The target is restriction endonuclease subunit S from Methanobrevibacter, possibly just one domain of it.

Target sequence: KLRFSGFTDEWNEVTLNDVATFSKGKGISKNDISNYGIECVRYGELYTKYNEMIYNIESKTDLNKNELKLSEKNDILMPCSGETAIDLATASCIQKDQVAIGGDITVIKTNQYAPFITYYLNQKKTEIAKYAQGVSIVHLYPKDFKVMNIRIPSINEQKMNYWTS

Starting minibinder: MEEEEEEEFEKLLEEVYESLQKLIKAYEKAKDKDPEEYEKYEEQLQHVYIKYSAYYIANGDNMSEEAREKIEEIIRLAREALEN

Backbone model:
């Protein structure tokens, strides 16, 4: 097939693990949610309240900051457990620092442009869902899906940096 | 993609295309007049470019010719608007 002329560099085939590292959020139960305190994200909110990009945080917790895993801008969040594999194959890129990331959330950090990777992963939901395990409670573990091949253009093409050069 | 899903997707892309044209007009109108609105629209255009570029690269081999062409138009329009 003809390549779209707007992309000038060859696309690279890599695994997700080649361009990313993985960690986990730290427990925040529904009872820890408060009207006041530190902004937070719980795993169920990722597939019910948010889309590919998270700018505004709807929930807060009054847990102590030292008990929490805190975000950095451009962290990519994926739920680790849930009811369906498709729900788990949902990635969101958080655009705020210092947001508490709850348990059962995989935190993905990448040396690529995180918004691009996030949109890309959401186009691969069916493929990612194949890595999910379980029947009644479904789990999606980074040790399993991190080997998935992805195809990416240069970082400049990910960001559309042509107009800044 | 099943024929019904393909038609629904192509309809969605047409709605995206029309919305993108309105966004571009608003972006150009805000230039030199409303810096806050200009920046807001610029971010939206950047995300349109990124979203559809990611889709294109992820699904290029698995799209109908009609969907592929529309997505290419969406990417091109967003890029051209940002370059001006």
């Amino acid at each position: 097939k003809l390549r779209f002329s707007g992309f000038t560099d060859e696309w690279n085939e890599v695994t997700l693990n080649d361009v990313a590292t993985f960690s986990k959020g730290k427990g925040i139960s529904k009872n820890d949610i408060s009207n006041y305190g530190i902004e937070c994200v719980r795993y169920g909110e990722l597939y019910t309240k948010y889309n590919e990009m998270i700018y505004n945080i709807e929930s807060k917790t009054d847990l102590n900051k030292n008990e929490l895993k805190l975000s950095e801008k451009n962290d990519i969040l994926m739920p680790c457990s849930g009811e369906t594999a498709i729900d788990l194959a949902t990635a969101s890129c958080i655009q705020k620092d210092q947001v508490a990331i709850g348990g059962d959330i995989t935190v993905i950090k990448t040396n690529q442009y995180a918004p691009f990777i996030t949109y890309y992963l959401n186009q691969k939901k069916t493929e990612i869902a194949k890595y999910a395990q379980g029947v009644s409670i479904v789990h999606l573990y980074p040790k399993d899906f991190k080997v998935m091949n992805i195809r990416i253009p240069s970082i400049n093409e990910q960001k559309m940096n042509y107009w800044t050069s | 993609m099943e024929e019904e899903e393909e038609e629904e997707f192509e309809k969605l892309l047409e709605e995206v295309y029309e919305s993108l044209q309105k966004l571009i007009k608003a972006y150009e109108k805000a230039k030199d007049k409303d810096p806050e609105e200009y920046e807001k629209y610029e971010e939206q255009l950047q995300h349109v470019y990124i979203k559809y570029s990611a889709y294109y690269i992820a699904n290029g081999d698995n799209m109908s010719e009609e969907a592929r062409e529309k997505i290419e138009e969406i990417i091109r329009l967003a890029r051209e608007a940002l370059e001006n």

All structures and effects described here come from computation, and none has been measured in an experiment.

## Step 1: I50Q, K51A and A58R

When you put I50Q, K51A and A58R into the binder, predicted affinity falls sharply. All three sit on helix 2. In the parent sequence, I50 rests against target Y113, F116 and Y119, K51 lies along Y119, and A58 meets Y120 and Q123 while its backbone hydrogen-bonds to K124. The variant has no reliable placement on the target. Lost hydrophobic contact or crowding could be responsible, and the edits are dropped.

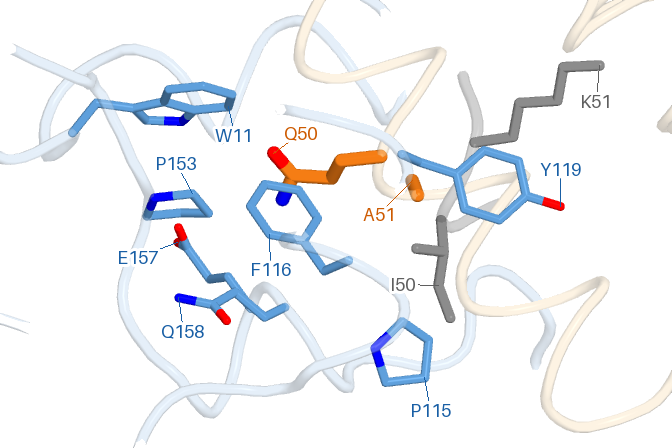
I50Q and K51A near target F116 and Y119, with old side chains gray, new ones orange and target residues blue. Throughout, dashed lines are the polar contacts of just the one model drawn; only those that persist from model to model count as bonds in the text.

## Step 2: A58L

As for A58L alone, the binder is predicted to end up binding far worse. Again, it cannot be docked with confidence. Alanine presumably lets the helix approach target Y120, Q123 and K124 closely enough for its backbone hydrogen bond, leaving no room for leucine. A58 stays.

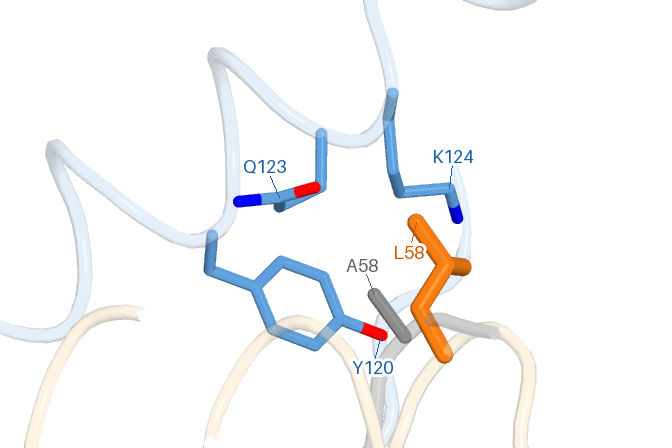
A58L beside target Y120, Q123 and K124.

## Step 3: I50W, K51W and R76F

I50W, K51W and R76F, when placed in the parent sequence, shift predicted binding very unfavorably. W50 reaches target M53 and P115 but gives up F116. W51 adds target Q123, and F76, on helix 3, adds target L2 alongside F4. Meanwhile, binder A58 loses its hydrogen bond to target K124. The bulky rings may keep helix 2 from seating properly, and none is kept.

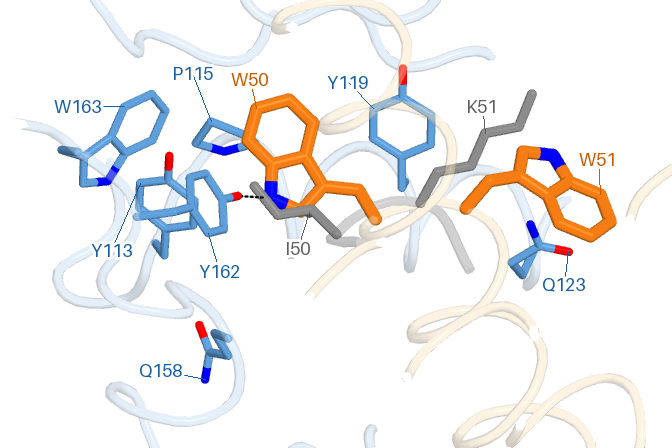
I50W and K51W near target Y113, P115 and Y119.

## Step 4: Y49F and Y56H

Applied to the parent sequence, Y49F and Y56H disfavor binding in the model. Without its hydroxyl, F49 cannot hydrogen-bond to the backbone of target E157, though it touches F7 and M160. H56 keeps target W11 but loses F4 and F7. The missing bond to E157 is a plausible cost, but the paired edits leave that open. Both are dropped.

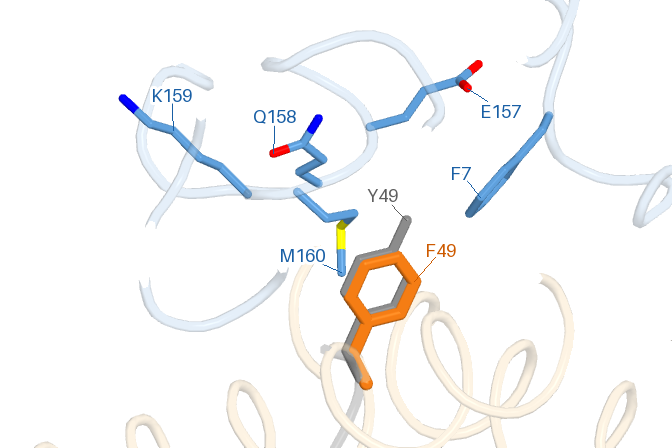
Y49F near target F7, E157 and M160.

## Step 5: L20V, Q46H and R79K

The combination of L20V, Q46H and R79K is worth a look, because it improves predicted binding. Q46 has no stable partner, whereas H46 leans on target Y113 and hydrogen-bonds to the backbone of K159. K79 keeps target M160 but loses the arginine's bond to the G6 backbone, and position 20, on helix 1, stays out of the interface. The histidine is the likeliest contributor, though it is not tested alone. All three enter the parent sequence.

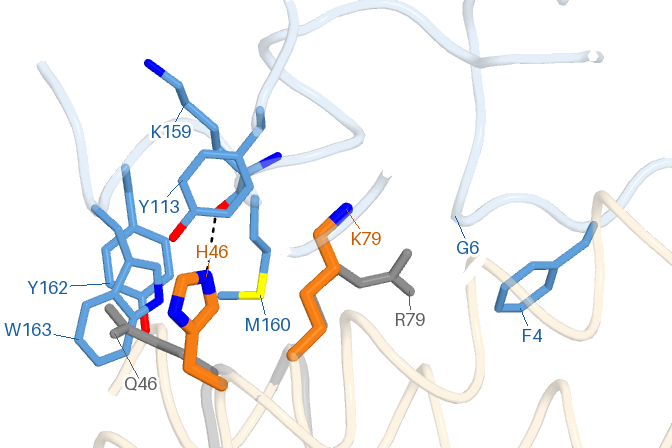
Q46H and R79K with target G6, Y113, K159 and M160.

## Step 6: H46P and A58W

When you put H46P and A58W into the binder, predicted affinity drops steeply. No trustworthy complex emerges. Proline removes the side chain that reaches target Y113 and K159 and tends to disrupt helices, while tryptophan is larger still than the leucine tried at 58. Either could be enough, and both are discarded.

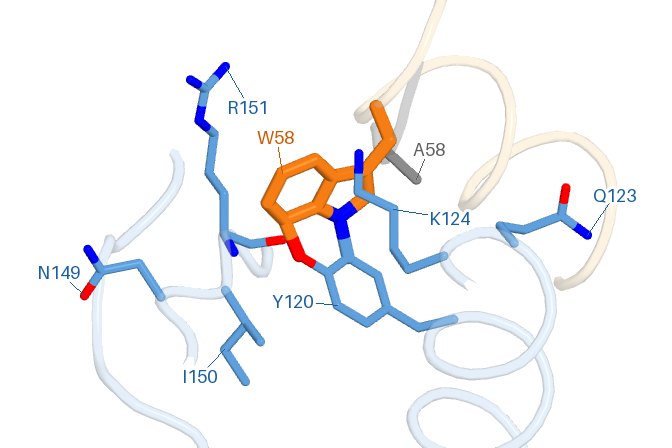
A58W near target Y120, Q123 and K124.

## Step 7: S53M and K79R

As for S53M with K79R, the binder is expected to bind about as well as before. Methionine touches target F7 just as serine does, and arginine lies against target M160 without recovering its bond to G6. Neither longer side chain finds a new partner, so both positions look fairly tolerant. The parent sequence is unchanged.

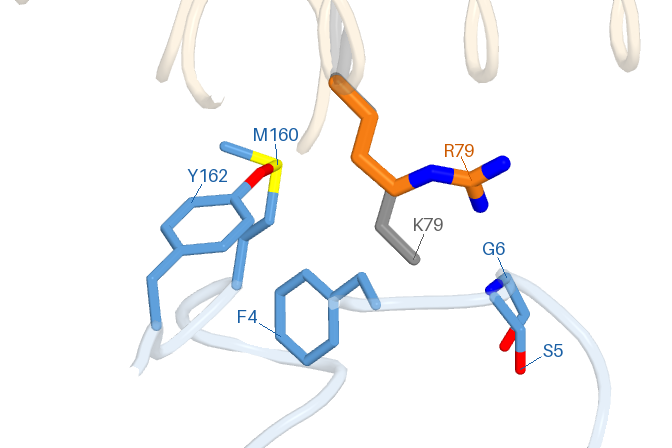
K79R near target G6 and M160.

## Step 8: H47N, A54K and I57T

H47N, A54K and I57T, when placed in the parent sequence, weaken predicted binding severely. The variant's position on the target is uncertain. In the parent sequence, H47 hydrogen-bonds to target Y55, A54 nestles against target F116, Y119 and Y120, and I57 contacts target F7, W11, F116, R151 and P153. A long, charged lysine in the alanine's aromatic surroundings is the main suspect. The edits are dropped.

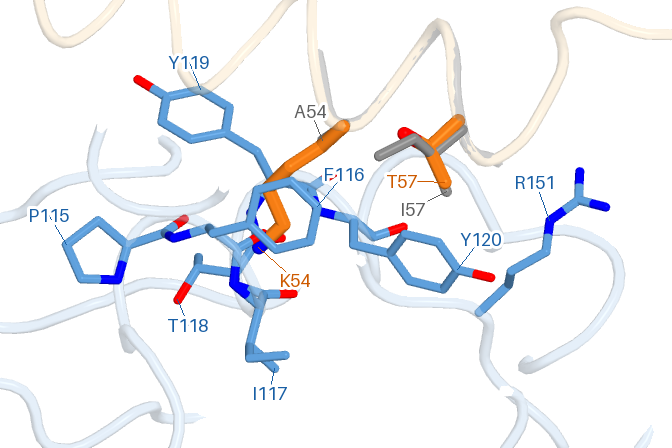
A54K and I57T laid onto the earlier design's pose, near target F116, Y119, Y120 and R151.

## Step 9: Y55Q

Applied to the parent sequence, the binder edit Y55Q favors binding in the model. Glutamine lies against target Q123 as the tyrosine does, and binder N59 now hydrogen-bonds to Q123, although binder L82 loses target Y162. A slimmer, flexible side chain may leave room for that polar pairing. Y55Q is carried forward.

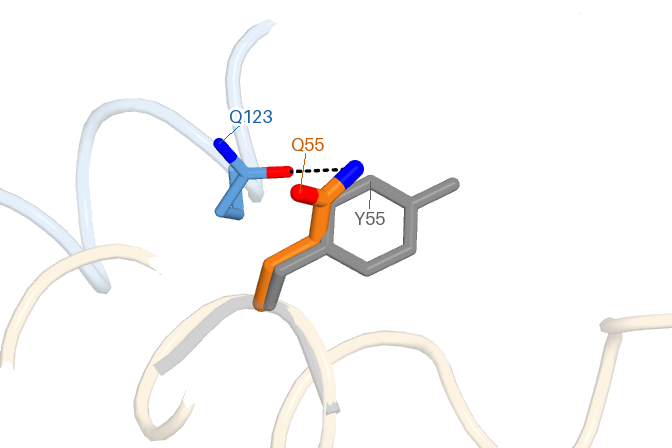
Y55Q beside target Q123.

## Step 10: I50Y and I75V

The pair I50Y and I75V is worth a look, because it greatly impairs predicted binding. Y50 gains a hydrogen bond to target Y113 but loses F116, while V75 still touches target F4. Binder H46 loses target Y113 and K159, and N59 loses its bond to target Q123. As with tryptophan, a ring at 50 seems unable to reach F116 and may displace its neighbors. Neither edit is kept.

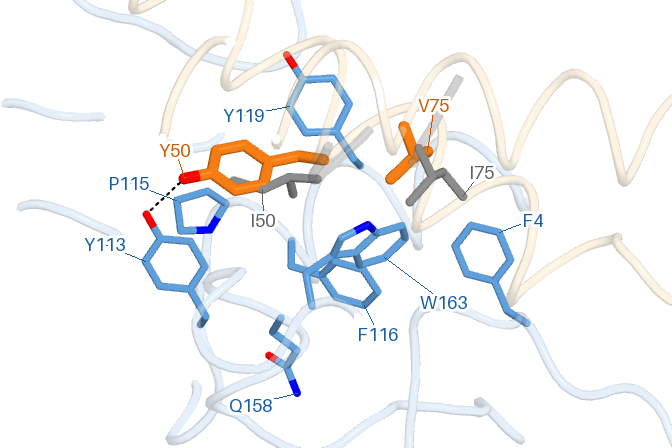
I50Y and I75V with target F4, Y113, F116 and Y119.

## Step 11: E42K, Y56W and R68E

When you put E42K, Y56W and R68E into the binder, predicted affinity falls. W56 retains target F7 and W11 but loses L2 and F4. R68 only grazes target L2, and neither E68 nor either residue at 42 holds a lasting contact. The charge reversals could act indirectly, so the tryptophan cannot be singled out. The parent sequence stands.

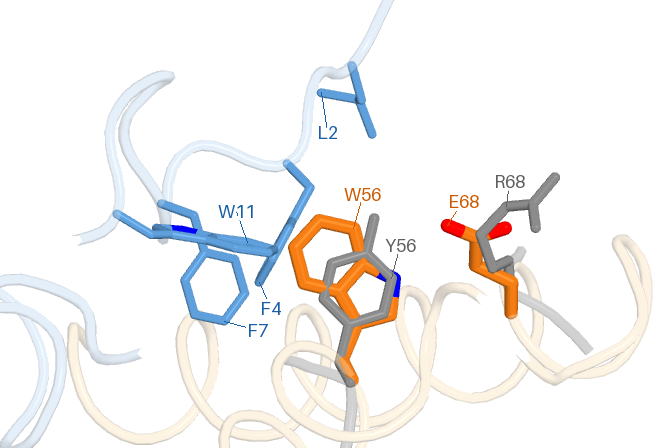
Y56W and R68E near target L2, F4, F7 and W11.

## Step 12: Q55M and I57T

As for Q55M with I57T, predicted binding ends up about where it was. M55 still meets target Q123, though the bond from binder N59 disappears. T57 keeps target W11, F116 and P153 but loses F7 and R151. Threonine branches close to the backbone like isoleucine, which may preserve the fit. Its tolerance here points toward A54K or H47N as the trouble in step 8. Neither edit is adopted.

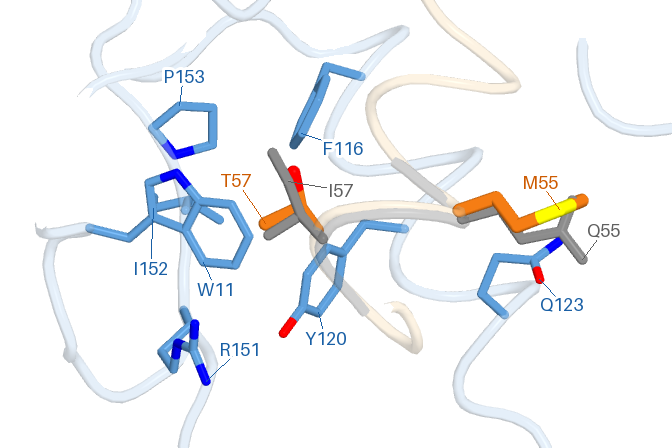
Q55M and I57T with target W11, F116, Q123 and P153.

## Step 13: Q55I

Q55I, when placed in the parent sequence, shifts predicted binding unfavorably. Isoleucine still touches target Q123, but binder H46 loses target Y113, and binder D61 loses its salt bridge with target R151. A stiff, branched side chain may nudge the helix in a way that glutamine and methionine do not, although the local contacts don't show how. Q55 stays.

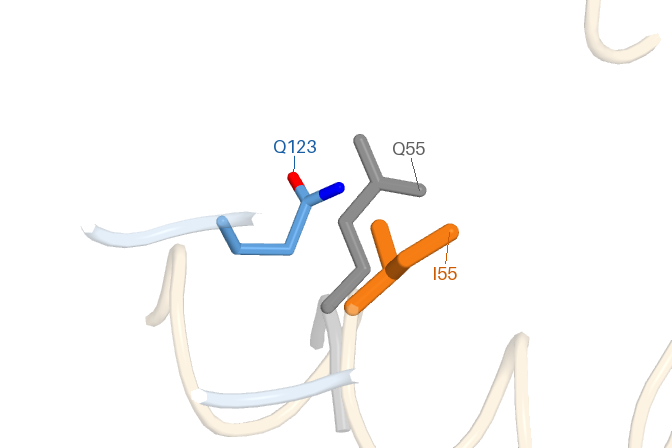
Q55I beside target Q123.

## Step 14: Y49I, I57L and I75Y

Applied to the parent sequence, Y49I, I57L and I75Y strongly disfavor binding in the model. I49 keeps target M160 but cannot hydrogen-bond to E157. L57 retains its hydrophobic partners while losing target R151. Y75 spreads from target F4 onto M160, which binder K79 no longer reaches. The blame cannot be divided, but this set, like step 4, removes the Y49 hydroxyl. All are dropped.

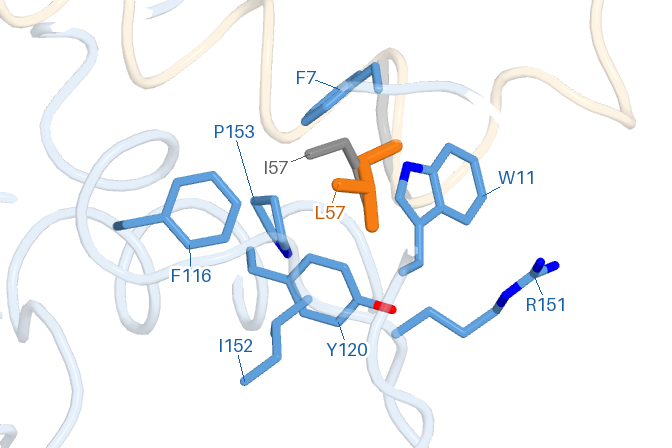
I57L among target F7, W11, F116, R151 and P153.

## Step 15: A54G

A54G is worth a look, because it impairs predicted binding. Alanine's methyl group sits against target F116, Y119 and Y120, whereas glycine only brushes that surface. Binder I57 also loses target F116, and the hydrogen bonds from A58 to target K124 and N59 to target Q123 disappear. Glycine probably leaves a gap and loosens the helix, so A54 stays.

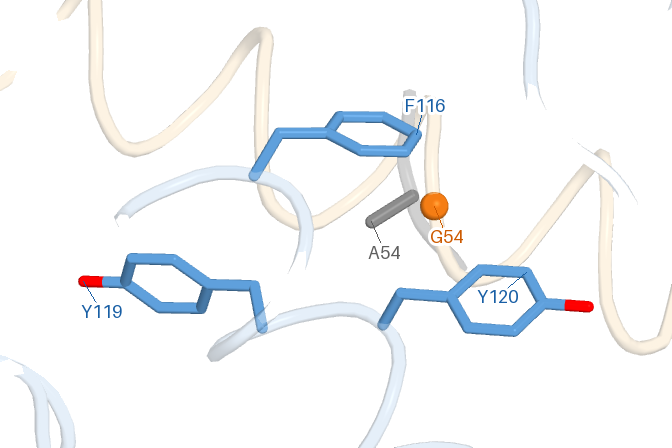
A54G against target F116, Y119 and Y120.

## Step 16: E72K

When you put E72K into the binder, predicted affinity holds. E72, on helix 3, touches target F4, but lysine finds no lasting partner, and binder I75 also lets go of F4. This suggests that these contacts contribute little. The edit is not carried forward.

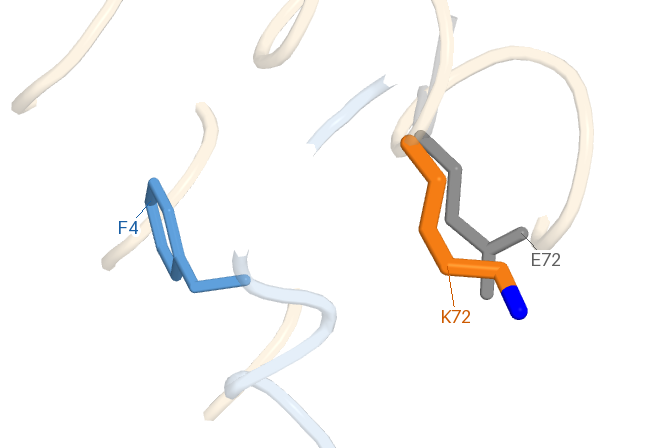
E72K near target F4.

## Step 17: F9L and Y56R

As for F9L with Y56R, the binder is predicted to end up binding better. Y56 covers target L2, F4, F7 and W11, yet R56 only skims W11, and position 9 on helix 1 makes no steady contact either way. Binder H47 switches its hydrogen bond from target Y55 to Y119. The contacts don't clearly explain the gain, and neither edit can be credited alone. Both join the parent sequence.

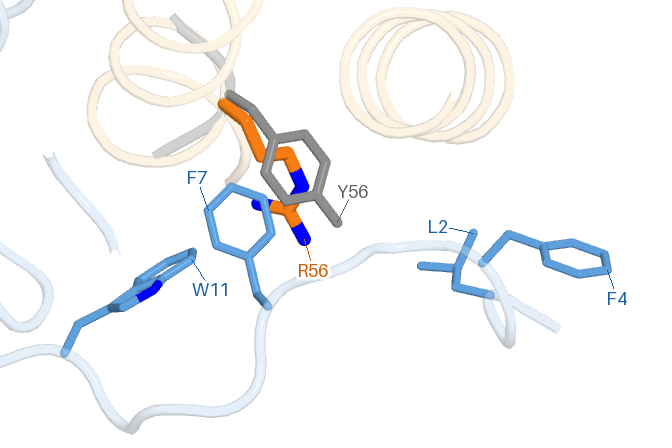
Y56R near target L2, F4, F7 and W11.

## Step 18: E43R, R76E and L82E

E43R, R76E and L82E, when placed in the parent sequence, weaken predicted binding. R43 touches target Y55 without the glutamate's hydrogen bond, E76 loses target F4, and E82 keeps target M160 but loses Y162. Binder H46 also trades its bond to target K159 for one to Y113. Glutamate may suit these hydrophobic patches poorly. The edits are dropped.

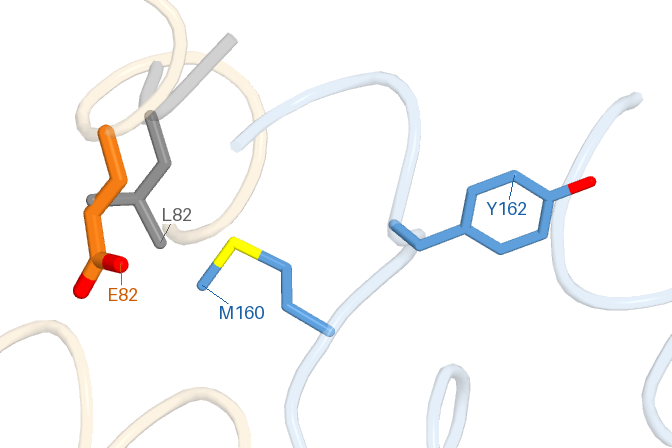
L82E near target M160 and Y162.

## What the predictions favor

The best design comes from step 17 and carries F9L, L20V, Q46H, Y55Q, Y56R and R79K. It is predicted to bind far better than the start, with a confidently modelled interface.

Final sequence: MEEEEEEELEKLLEEVYESVQKLIKAYEKAKDKDPEEYEKYEEQLHHVYIKYSAQRIANGDNMSEEAREKIEEIIRLAKEALEN

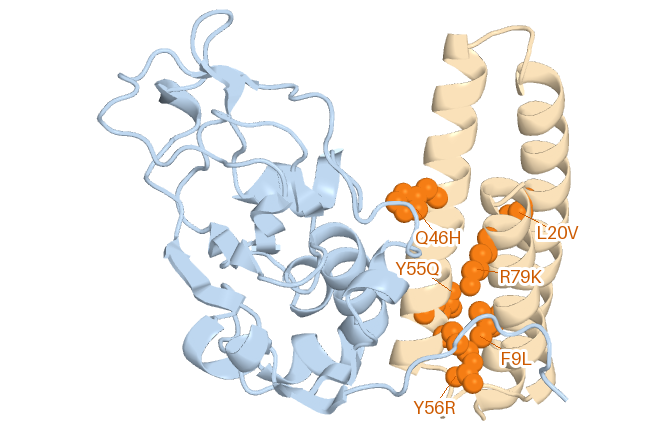
The final complex, with the target pale blue, the binder pale orange and side chains that differ from the start as orange spheres.

The predictions favor a helix 2 that sits close against the target's aromatic surface around F116, Y119 and Y120. That means alanine at binder positions 54 and 58, and isoleucine at 50 and 57, with threonine tolerated at 57 alongside Q55M.

Around that core, they favor polar groups that reach the target backbone, namely H46 to K159 and Y49 to E157. A flexible glutamine at 55 accompanies N59 pairing with target Q123, and D61 meets target R151. On helix 3, K79 and L82 cover target M160. Position 56 need not be aromatic, and 53, 72 and 79 appear to have some latitude.

The clearest things to avoid are bulk at 58, glycine at 54 and isoleucine at 55. Rings at 50, lysine at 54 and loss of the Y49 hydroxyl also look unfavorable, though these appear only alongside other edits.